Scientist: The target is an N-acetyltransferase from Actinomycetota: MDVKVTDVPGNKRYEARGDGGETAGFAEYRTTTDGLVVFTHTEVDPSYKGQGVGGRLVQGALDDVRAHGMRVLPVCSFVRKWIERHPDYADLVYRVEESRVTD

The starting nanobody, numbered sequentially along its chain: QVQLVESGGGLVQAGGSLRLSCAASGSISNVQVMGWYRQAPGKQRELVAVIIDGREPFYADSVEGRSTISSDNAKNTVYLQLSSLKPEDTAVYYCNALKIVRRGRLEFYDYWGQGTQVTVSS

Modelled complex:
């Protein structure tokens, strides 16, 4: 299953599009005045569920954010869970501090 | 643990205003985001407004221009002022706090208040 992940600023979201140009999923965002990308909501079209579209969508979005030198704040739980499983992306998250054991 | 206590809900006529408050307590040092979601009967919970680091507000399109979120960081309290209220704003409003920590790996924690009813009559 091939999807292309593209930033669509007019819709304030990243979109995953299938071979026919149909939207397979999206990750909505808002950008702070300081350039922080806040992911607020993620959806995958039911007809594309179970095909890894959600993971490709998040990875493509986060790769684009990194390429622009920006950071993220995952308010959306889908993006959070993906980042927890992909620690190479942890440094993109705003205000990541190493916590003490008792914290 | 983070405890959230909401107040300020109630019954109001269309066109009116309400101010919601959410006081946070407990282990709040790593709380990066606070704000409100709402849930109308038969609908999914939706974001209304959040404030990041007590400084940077965001609003859902449905309330933009009609709401203001603010923070009193000394009191660990976040406020949502709703104005020009419409019957479609009727919902239970829930305070939320997002805590982000790293203990070898990145961890996210959501905390929710009990909810406060806002009812807007026509």

Colleague: All structures and binding changes here come from computed predictions, not measurements.

Scientist: Characterise the effect of E56L/F108L on binding.

Colleague: Predicted binding suffers badly, so the starting design stays. In CDR2, Leu56 touches target Thr32 as glutamate did. In CDR3, Phe108 lies against target Pro74, Arg80, Glu84 and Val93, whereas leucine reaches only Arg80 and Glu84. Losing that nonpolar coverage may contribute.

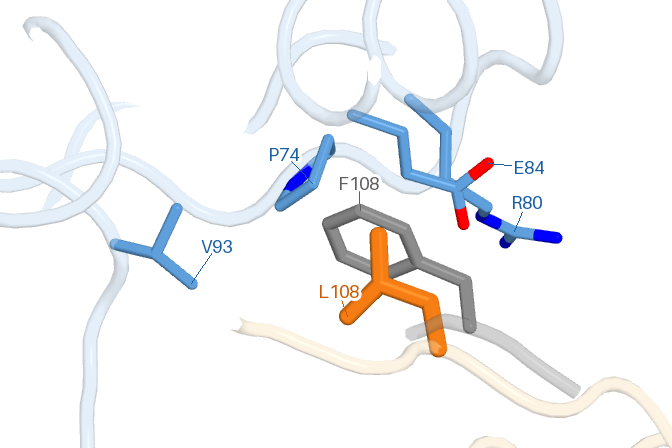
F108L beside target Pro74, Arg80, Glu84 and Val93, with the old side chain gray, the new one orange and target residues blue. The close-ups each come from a single predicted structure, whose polar contacts are dashed; some don't hold up in repeat predictions, and the text doesn't count them.

Scientist: Is R103K/D110Y in CDR3 worth trying?

Colleague: Probably not; binding is predicted to fall. Binder Arg103 hydrogen-bonds to the backbone of target Asp103, while lysine only grazes target Ser99 and Val101. Tyr110 still hydrogen-bonds to target Arg80, but without aspartate's salt bridge. Either loss could matter.

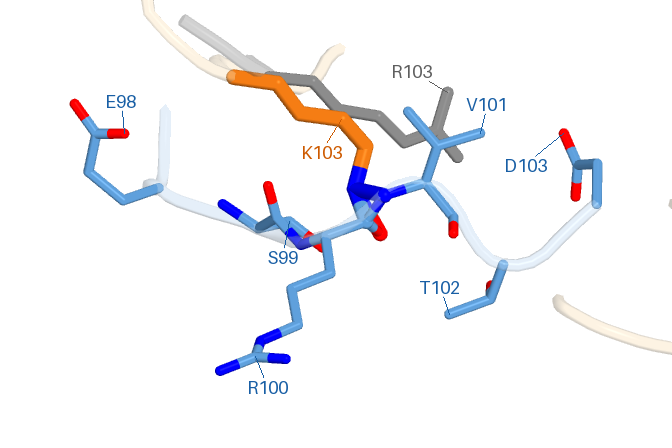
R103K beside the target stretch from Glu98 to Asp103.

Scientist: How does L98F/F108L affect affinity?

Colleague: Predicted affinity drops sharply, and the pose shifts. Position 98 in CDR3 moves from target Arg80 to Leu73, and Leu108 has no stable contact. Packing against target Tyr94 and Ala90 disappears too, suggesting the pair unsettles the wider interface.

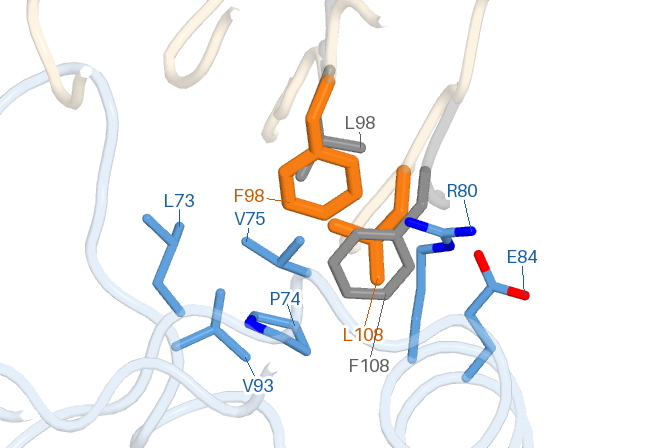
L98F/F108L with target Leu73, Pro74, Val75, Arg80, Glu84 and Val93.

Scientist: What does L106N/F108R do to binding?

Colleague: Modelled binding suffers heavily, and the nanobody sits differently. Leu106 in CDR3 covers target Ala90, Val93 and Val96; asparagine finds no lasting partner. Arg108 ends up against target Tyr94 and the like-charged Arg71. Polar side chains probably suit the original, largely hydrophobic patch poorly.

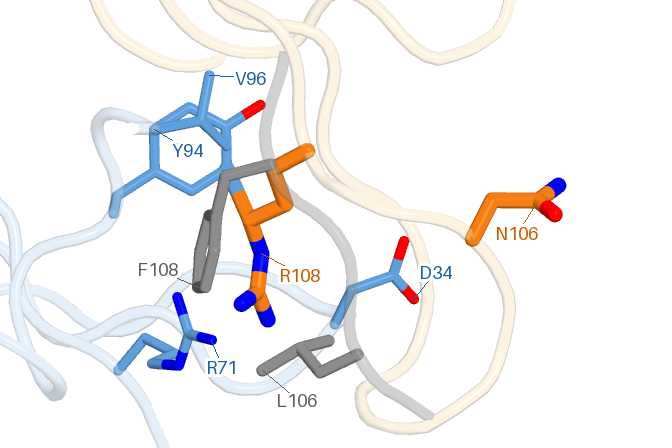
L106N/F108R, with the old binder laid onto the new pose, near target Asp34, Arg71, Tyr94 and Val96.

Scientist: Would F58Y/F108W be worthwhile?

Colleague: Probably not; weaker binding is expected. Trp108 keeps phenylalanine's partners and adds a hydrogen bond to target Glu84. In CDR2, however, Tyr58 trades target Thr31, Thr32 and Val38 for Thr40, retaining Arg30. That could be the cost, though neither mutation is seen alone.

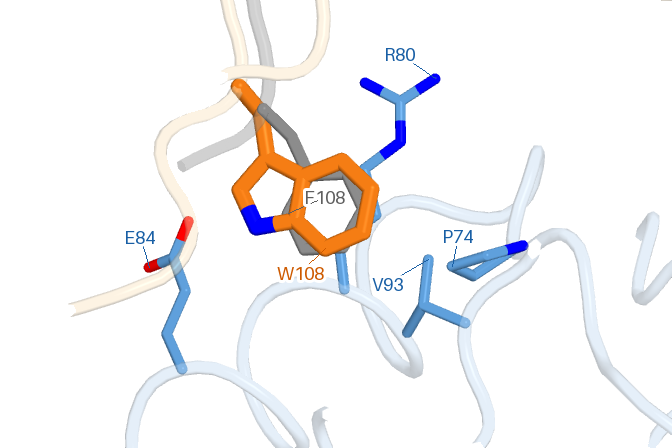
F108W with target Pro74, Arg80, Glu84 and Val93.

Scientist: Evaluate the effect of G54R/P57A on affinity.

Colleague: Predicted affinity increases, and this candidate becomes the best design so far. Neither CDR2 position holds the target steadily, before or after, though binder Glu56 now rests on target Thr33. Replacing glycine and proline may reshape the loop, but direct contacts don't explain the gain.

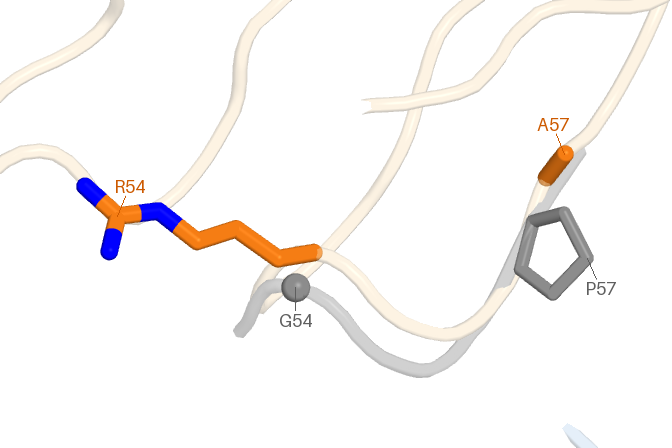
G54R/P57A, with no target residue close enough to draw.

Scientist: On that background, characterise V101S/L106F.

Colleague: Predicted binding is essentially unaltered, so neither is kept. In CDR3, Ser101 makes a backbone hydrogen bond with target Arg95, where valine had no firm contact. Phe106 retains target Ala90 and Val93 and adds Ile83 and Arg95. A larger hydrophobe seems tolerated, without net benefit.

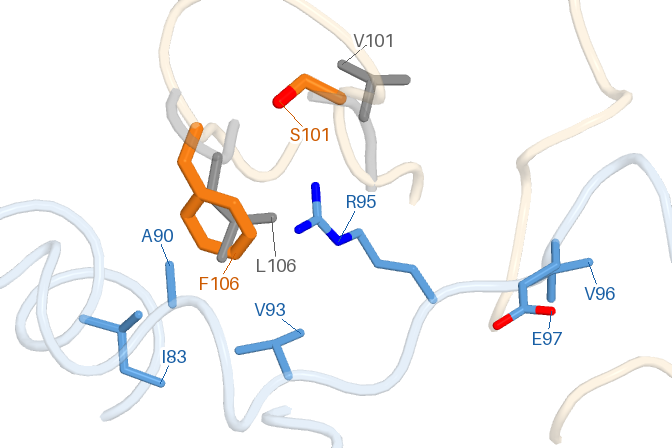
V101S/L106F with target Ile83, Ala90, Val93, Arg95, Val96 and Glu97.

Scientist: I'm thinking about D53H/F108L. Worth it?

Colleague: Not for binding; little change is expected, so both are left out. His53 in CDR2 gives up aspartate's hydrogen bond and packing with target Tyr94, and Leu108 loses target Pro74 and Val93. Meanwhile binder Arg55 gains a salt bridge to target Asp34 and a hydrogen bond to Tyr94, which may compensate.

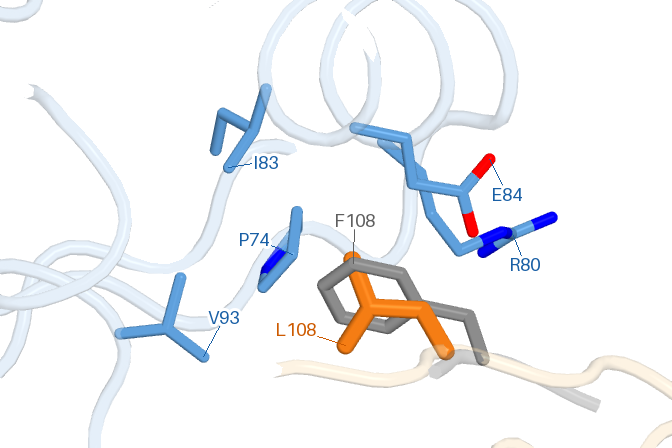
F108L with target Pro74, Arg80, Ile83, Glu84 and Val93.

Scientist: What happens to affinity with E56T/F108R?

Colleague: Predicted affinity falls steeply, with no reliable placement of the nanobody, so the new contacts are unknown. The pair removes binder Glu56, which hydrogen-bonds to target Thr33, and puts a positive charge where the ring lay beside target Arg80. Both plausibly hurt.

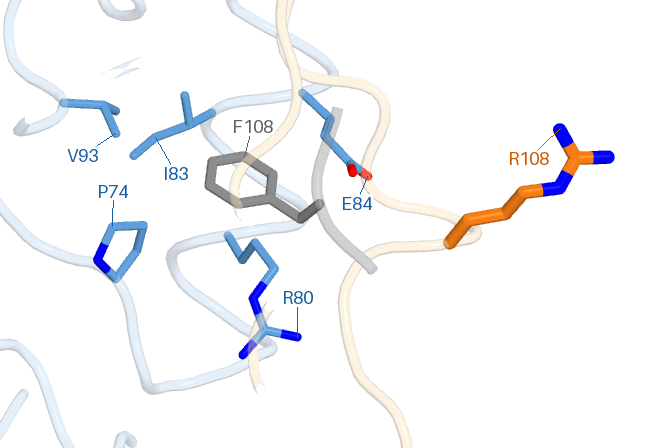
F108R, with the variant laid onto the earlier pose, near target Pro74, Arg80, Ile83, Glu84 and Val93.

Scientist: Describe the effect of S29N/F108Q.

Colleague: Binding suffers in the prediction. Position 29 in CDR1 has no settled contact either way. Gln108 touches target Arg80 and hydrogen-bonds to its backbone, but leaves Pro74, Glu84 and Val93. That bond seems a poor substitute for the ring's broad surface.

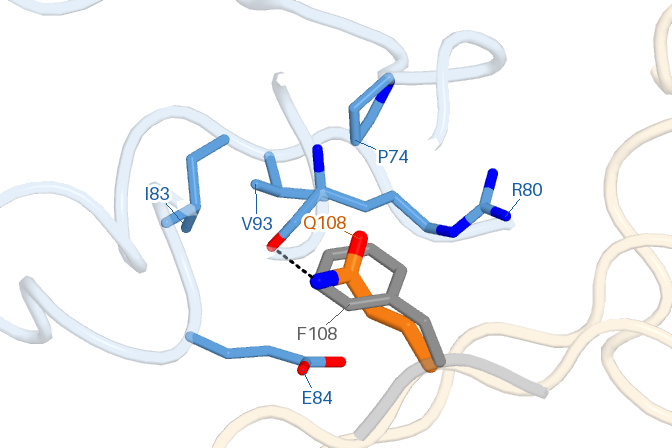
F108Q with target Pro74, Arg80, Ile83, Glu84 and Val93.

Scientist: Is L98Q/E107R worth making?

Colleague: Probably, yes. A gain in binding is predicted, and both join the best design so far. Leu98 simply leaned on target Arg80; glutamine hydrogen-bonds to it and to the backbone of Val75, also packing against that valine. Arg107 only brushes target Glu84, where glutamate had no stable contact, and binder Phe108 gains a backbone hydrogen bond there. The amide appears to suit its polar neighbours, though the charge reversal may also help.

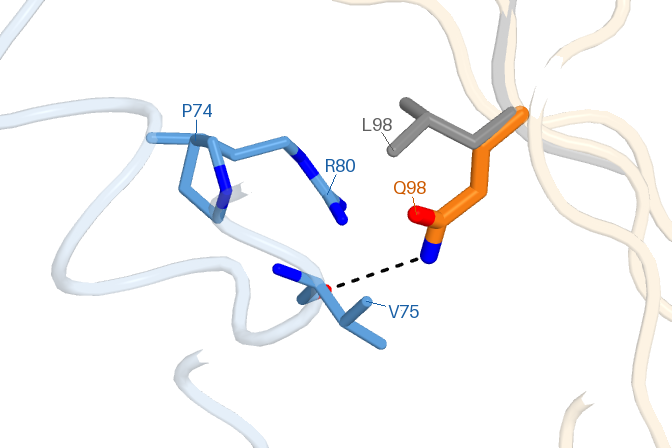
L98Q with target Pro74, Val75 and Arg80.

Scientist: Evaluate V33I/L106T from there.

Colleague: Computed affinity decreases greatly. Ile33 in CDR1 keeps valine's contacts with target Leu73 and Val75. Thr106 scarcely reaches target Ala90 and loses Val93, while binder Gln98 loses its bond to target Val75. The smaller, more polar threonine is the likelier cause.

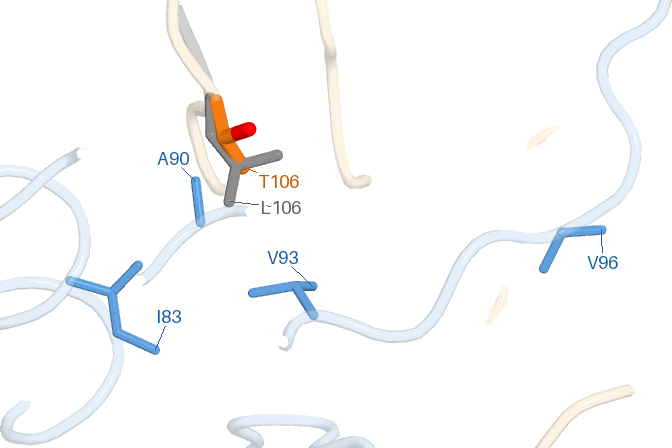
L106T with target Ile83, Ala90, Val93 and Val96.

Scientist: How does binding respond to E56Y/F58Y?

Colleague: It is predicted to suffer. Tyr56 exchanges glutamate's hydrogen bonds to target Thr33 for one to Asp34. Tyr58 again leaves target Thr31 and Thr32 for Thr40, and binder Tyr59 loses its backbone bond to target Arg30. The added hydroxyl at 58 may sit poorly against this strand.

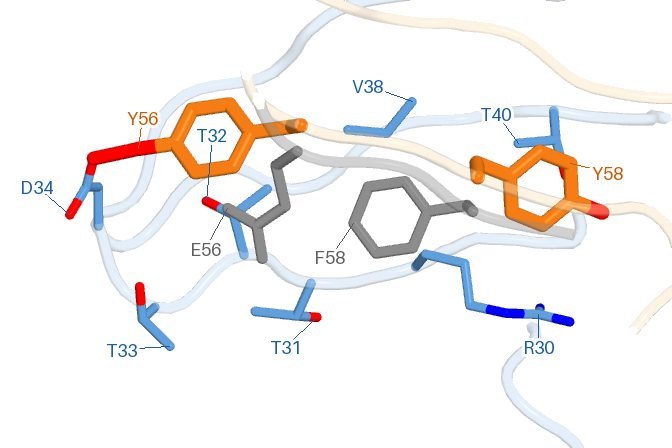
E56Y/F58Y with target Arg30 through Asp34, Val38 and Thr40.

Scientist: Would L106I/F108I pay off?

Colleague: Probably not; a large loss of binding is predicted. Ile106 keeps target Ala90 and Val93, but Ile108 no longer packs against target Ile83, Glu84 or Val93. Binder Val33 and Gln98 also lose packing with target Val75. Hydrophobicity alone seems insufficient; shape probably matters too.

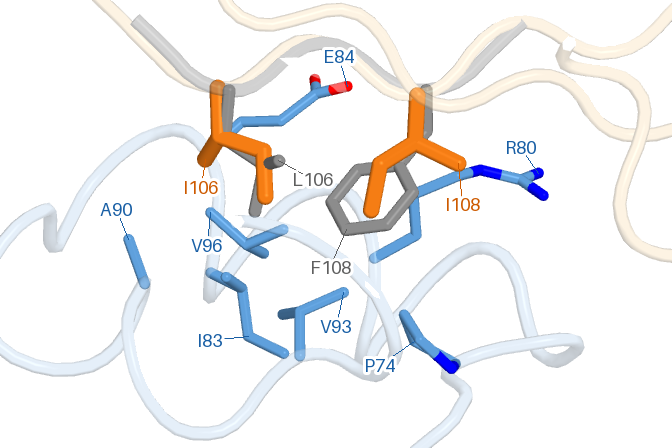
L106I/F108I with target Pro74, Arg80, Ile83, Glu84, Ala90, Val93 and Val96.

Scientist: Assess the affinity with I52A/Y59L in CDR2.

Colleague: Predicted affinity decreases. Ile52 rests on target Val38 and Leu73, which alanine hardly reaches. Leu59 preserves tyrosine's backbone hydrogen bond to target Arg30, so lost hydrophobic bulk at 52 is the more apparent explanation.

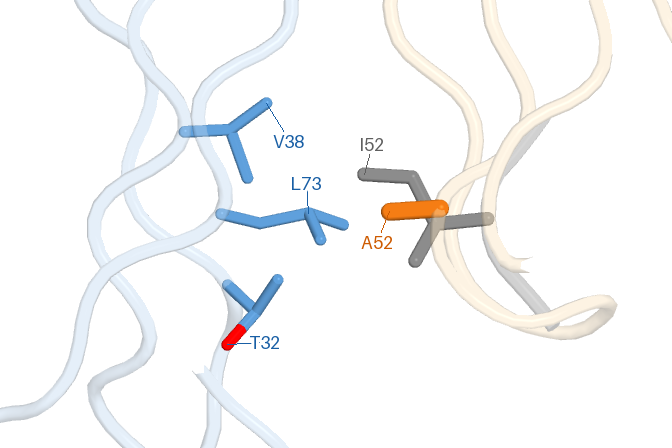
I52A with target Thr32, Val38 and Leu73.

Scientist: Characterise the effect of R103G/F108L.

Colleague: Modelled binding suffers. Binder Arg103 only skims target Glu98 and Ser99 here, and glycine holds nothing steadily. Leu108 keeps target Arg80 and Glu84 but misses Pro74, Ile83 and Val93. Reduced packing may be responsible, although leucine was tolerated alongside D53H.

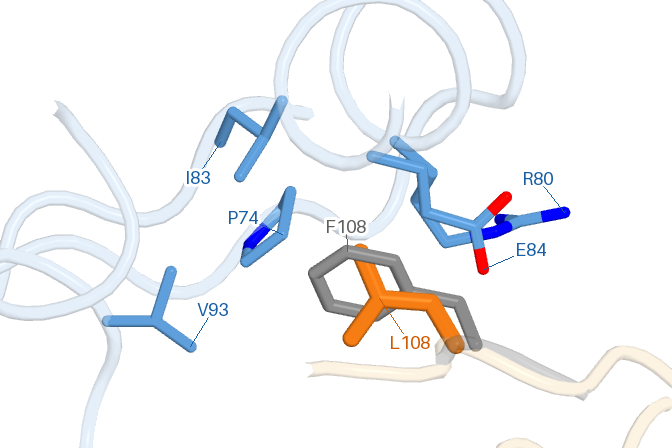
F108L with target Pro74, Arg80, Ile83, Glu84 and Val93.

Scientist: Is I52T/D110N worth considering?

Colleague: Probably not; binding is predicted to fall. Thr52 loses target Val38 and makes only glancing contact with Leu73. Uncharged Asn110 cannot keep the salt bridge to target Arg80. Some contacts appear elsewhere, but apparently fail to offset these losses.

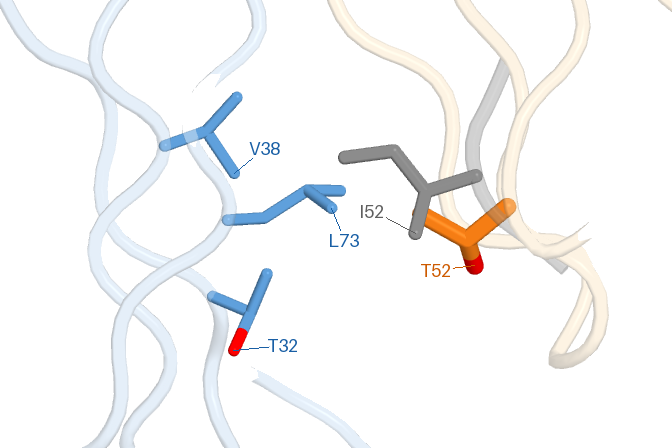
I52T with target Thr32, Val38 and Leu73.

Scientist: What is the effect of G104D/L106A on affinity?

Colleague: Predicted affinity decreases sharply. In CDR3, Gly104 makes a backbone hydrogen bond with target Glu98; aspartate loses it and lies loosely by Pro87 and Ala90. Ala106 only grazes target Ala90 and Val93, probably being too short to cover them as leucine does.

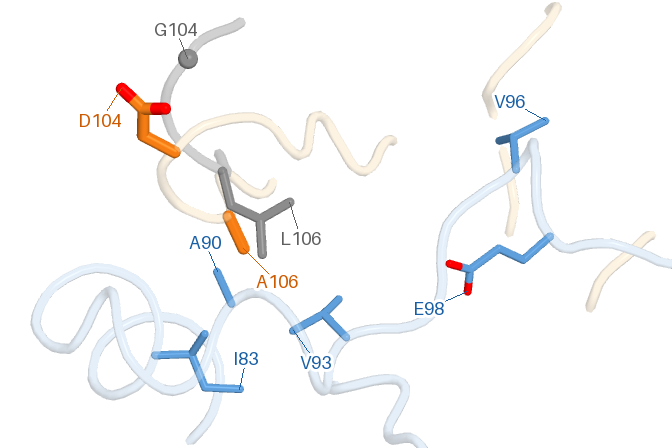
G104D/L106A with target Ile83, Ala90, Val93, Val96 and Glu98.

Scientist: Which design comes out best overall?

Colleague: The one carrying G54R/P57A/L98Q/E107R, with a confidently modelled interface and far better predicted binding than the start: QVQLVESGGGLVQAGGSLRLSCAASGSISNVQVMGWYRQAPGKQRELVAVIIDRREAFYADSVEGRSTISSDNAKNTVYLQLSSLKPEDTAVYYCNAQKIVRRGRLRFYDYWGQGTQVTVSS

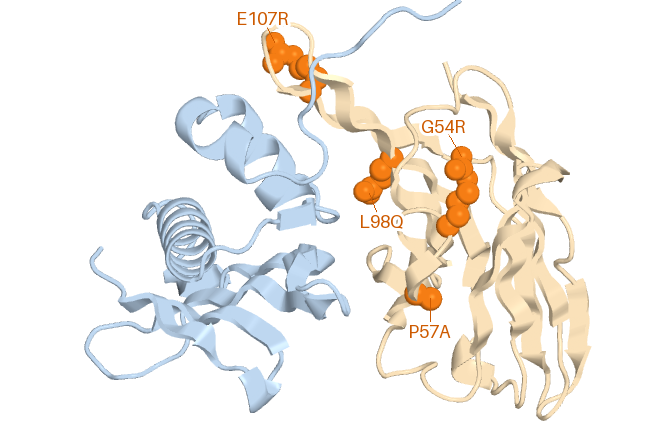
The final complex, with the target pale blue, the binder pale orange and side chains that differ from the start as orange spheres.

Scientist: So what does this target want from a binder?

Colleague: The predictions favour substantial hydrophobic side chains in CDR3: phenylalanine at 108, spanning target Pro74, Arg80, Ile83, Glu84 and Val93, and leucine or phenylalanine at 106, over target Ala90 and Val93. Beside these, they favour polar partners for target Arg80: Asp110 for a salt bridge, and Gln98, which also bonds to the backbone of target Val75.

In CDR2, they favour Ile52 against target Val38 and Leu73, Phe58 along the strand from target Arg30 to Thr32, and Glu56 hydrogen-bonding to target Thr33. Arg54, Ala57 and Arg107 belong to improved candidates despite little direct contact.

Mutations came in pairs, so individual credit is uncertain. Still, the predictions argue against small or polar residues at binder positions 52 and 106, polar or charged ones at 108, tyrosine at 58, and removing the negative charge at 110. Aliphatic replacements for binder Phe108 usually fare worse too.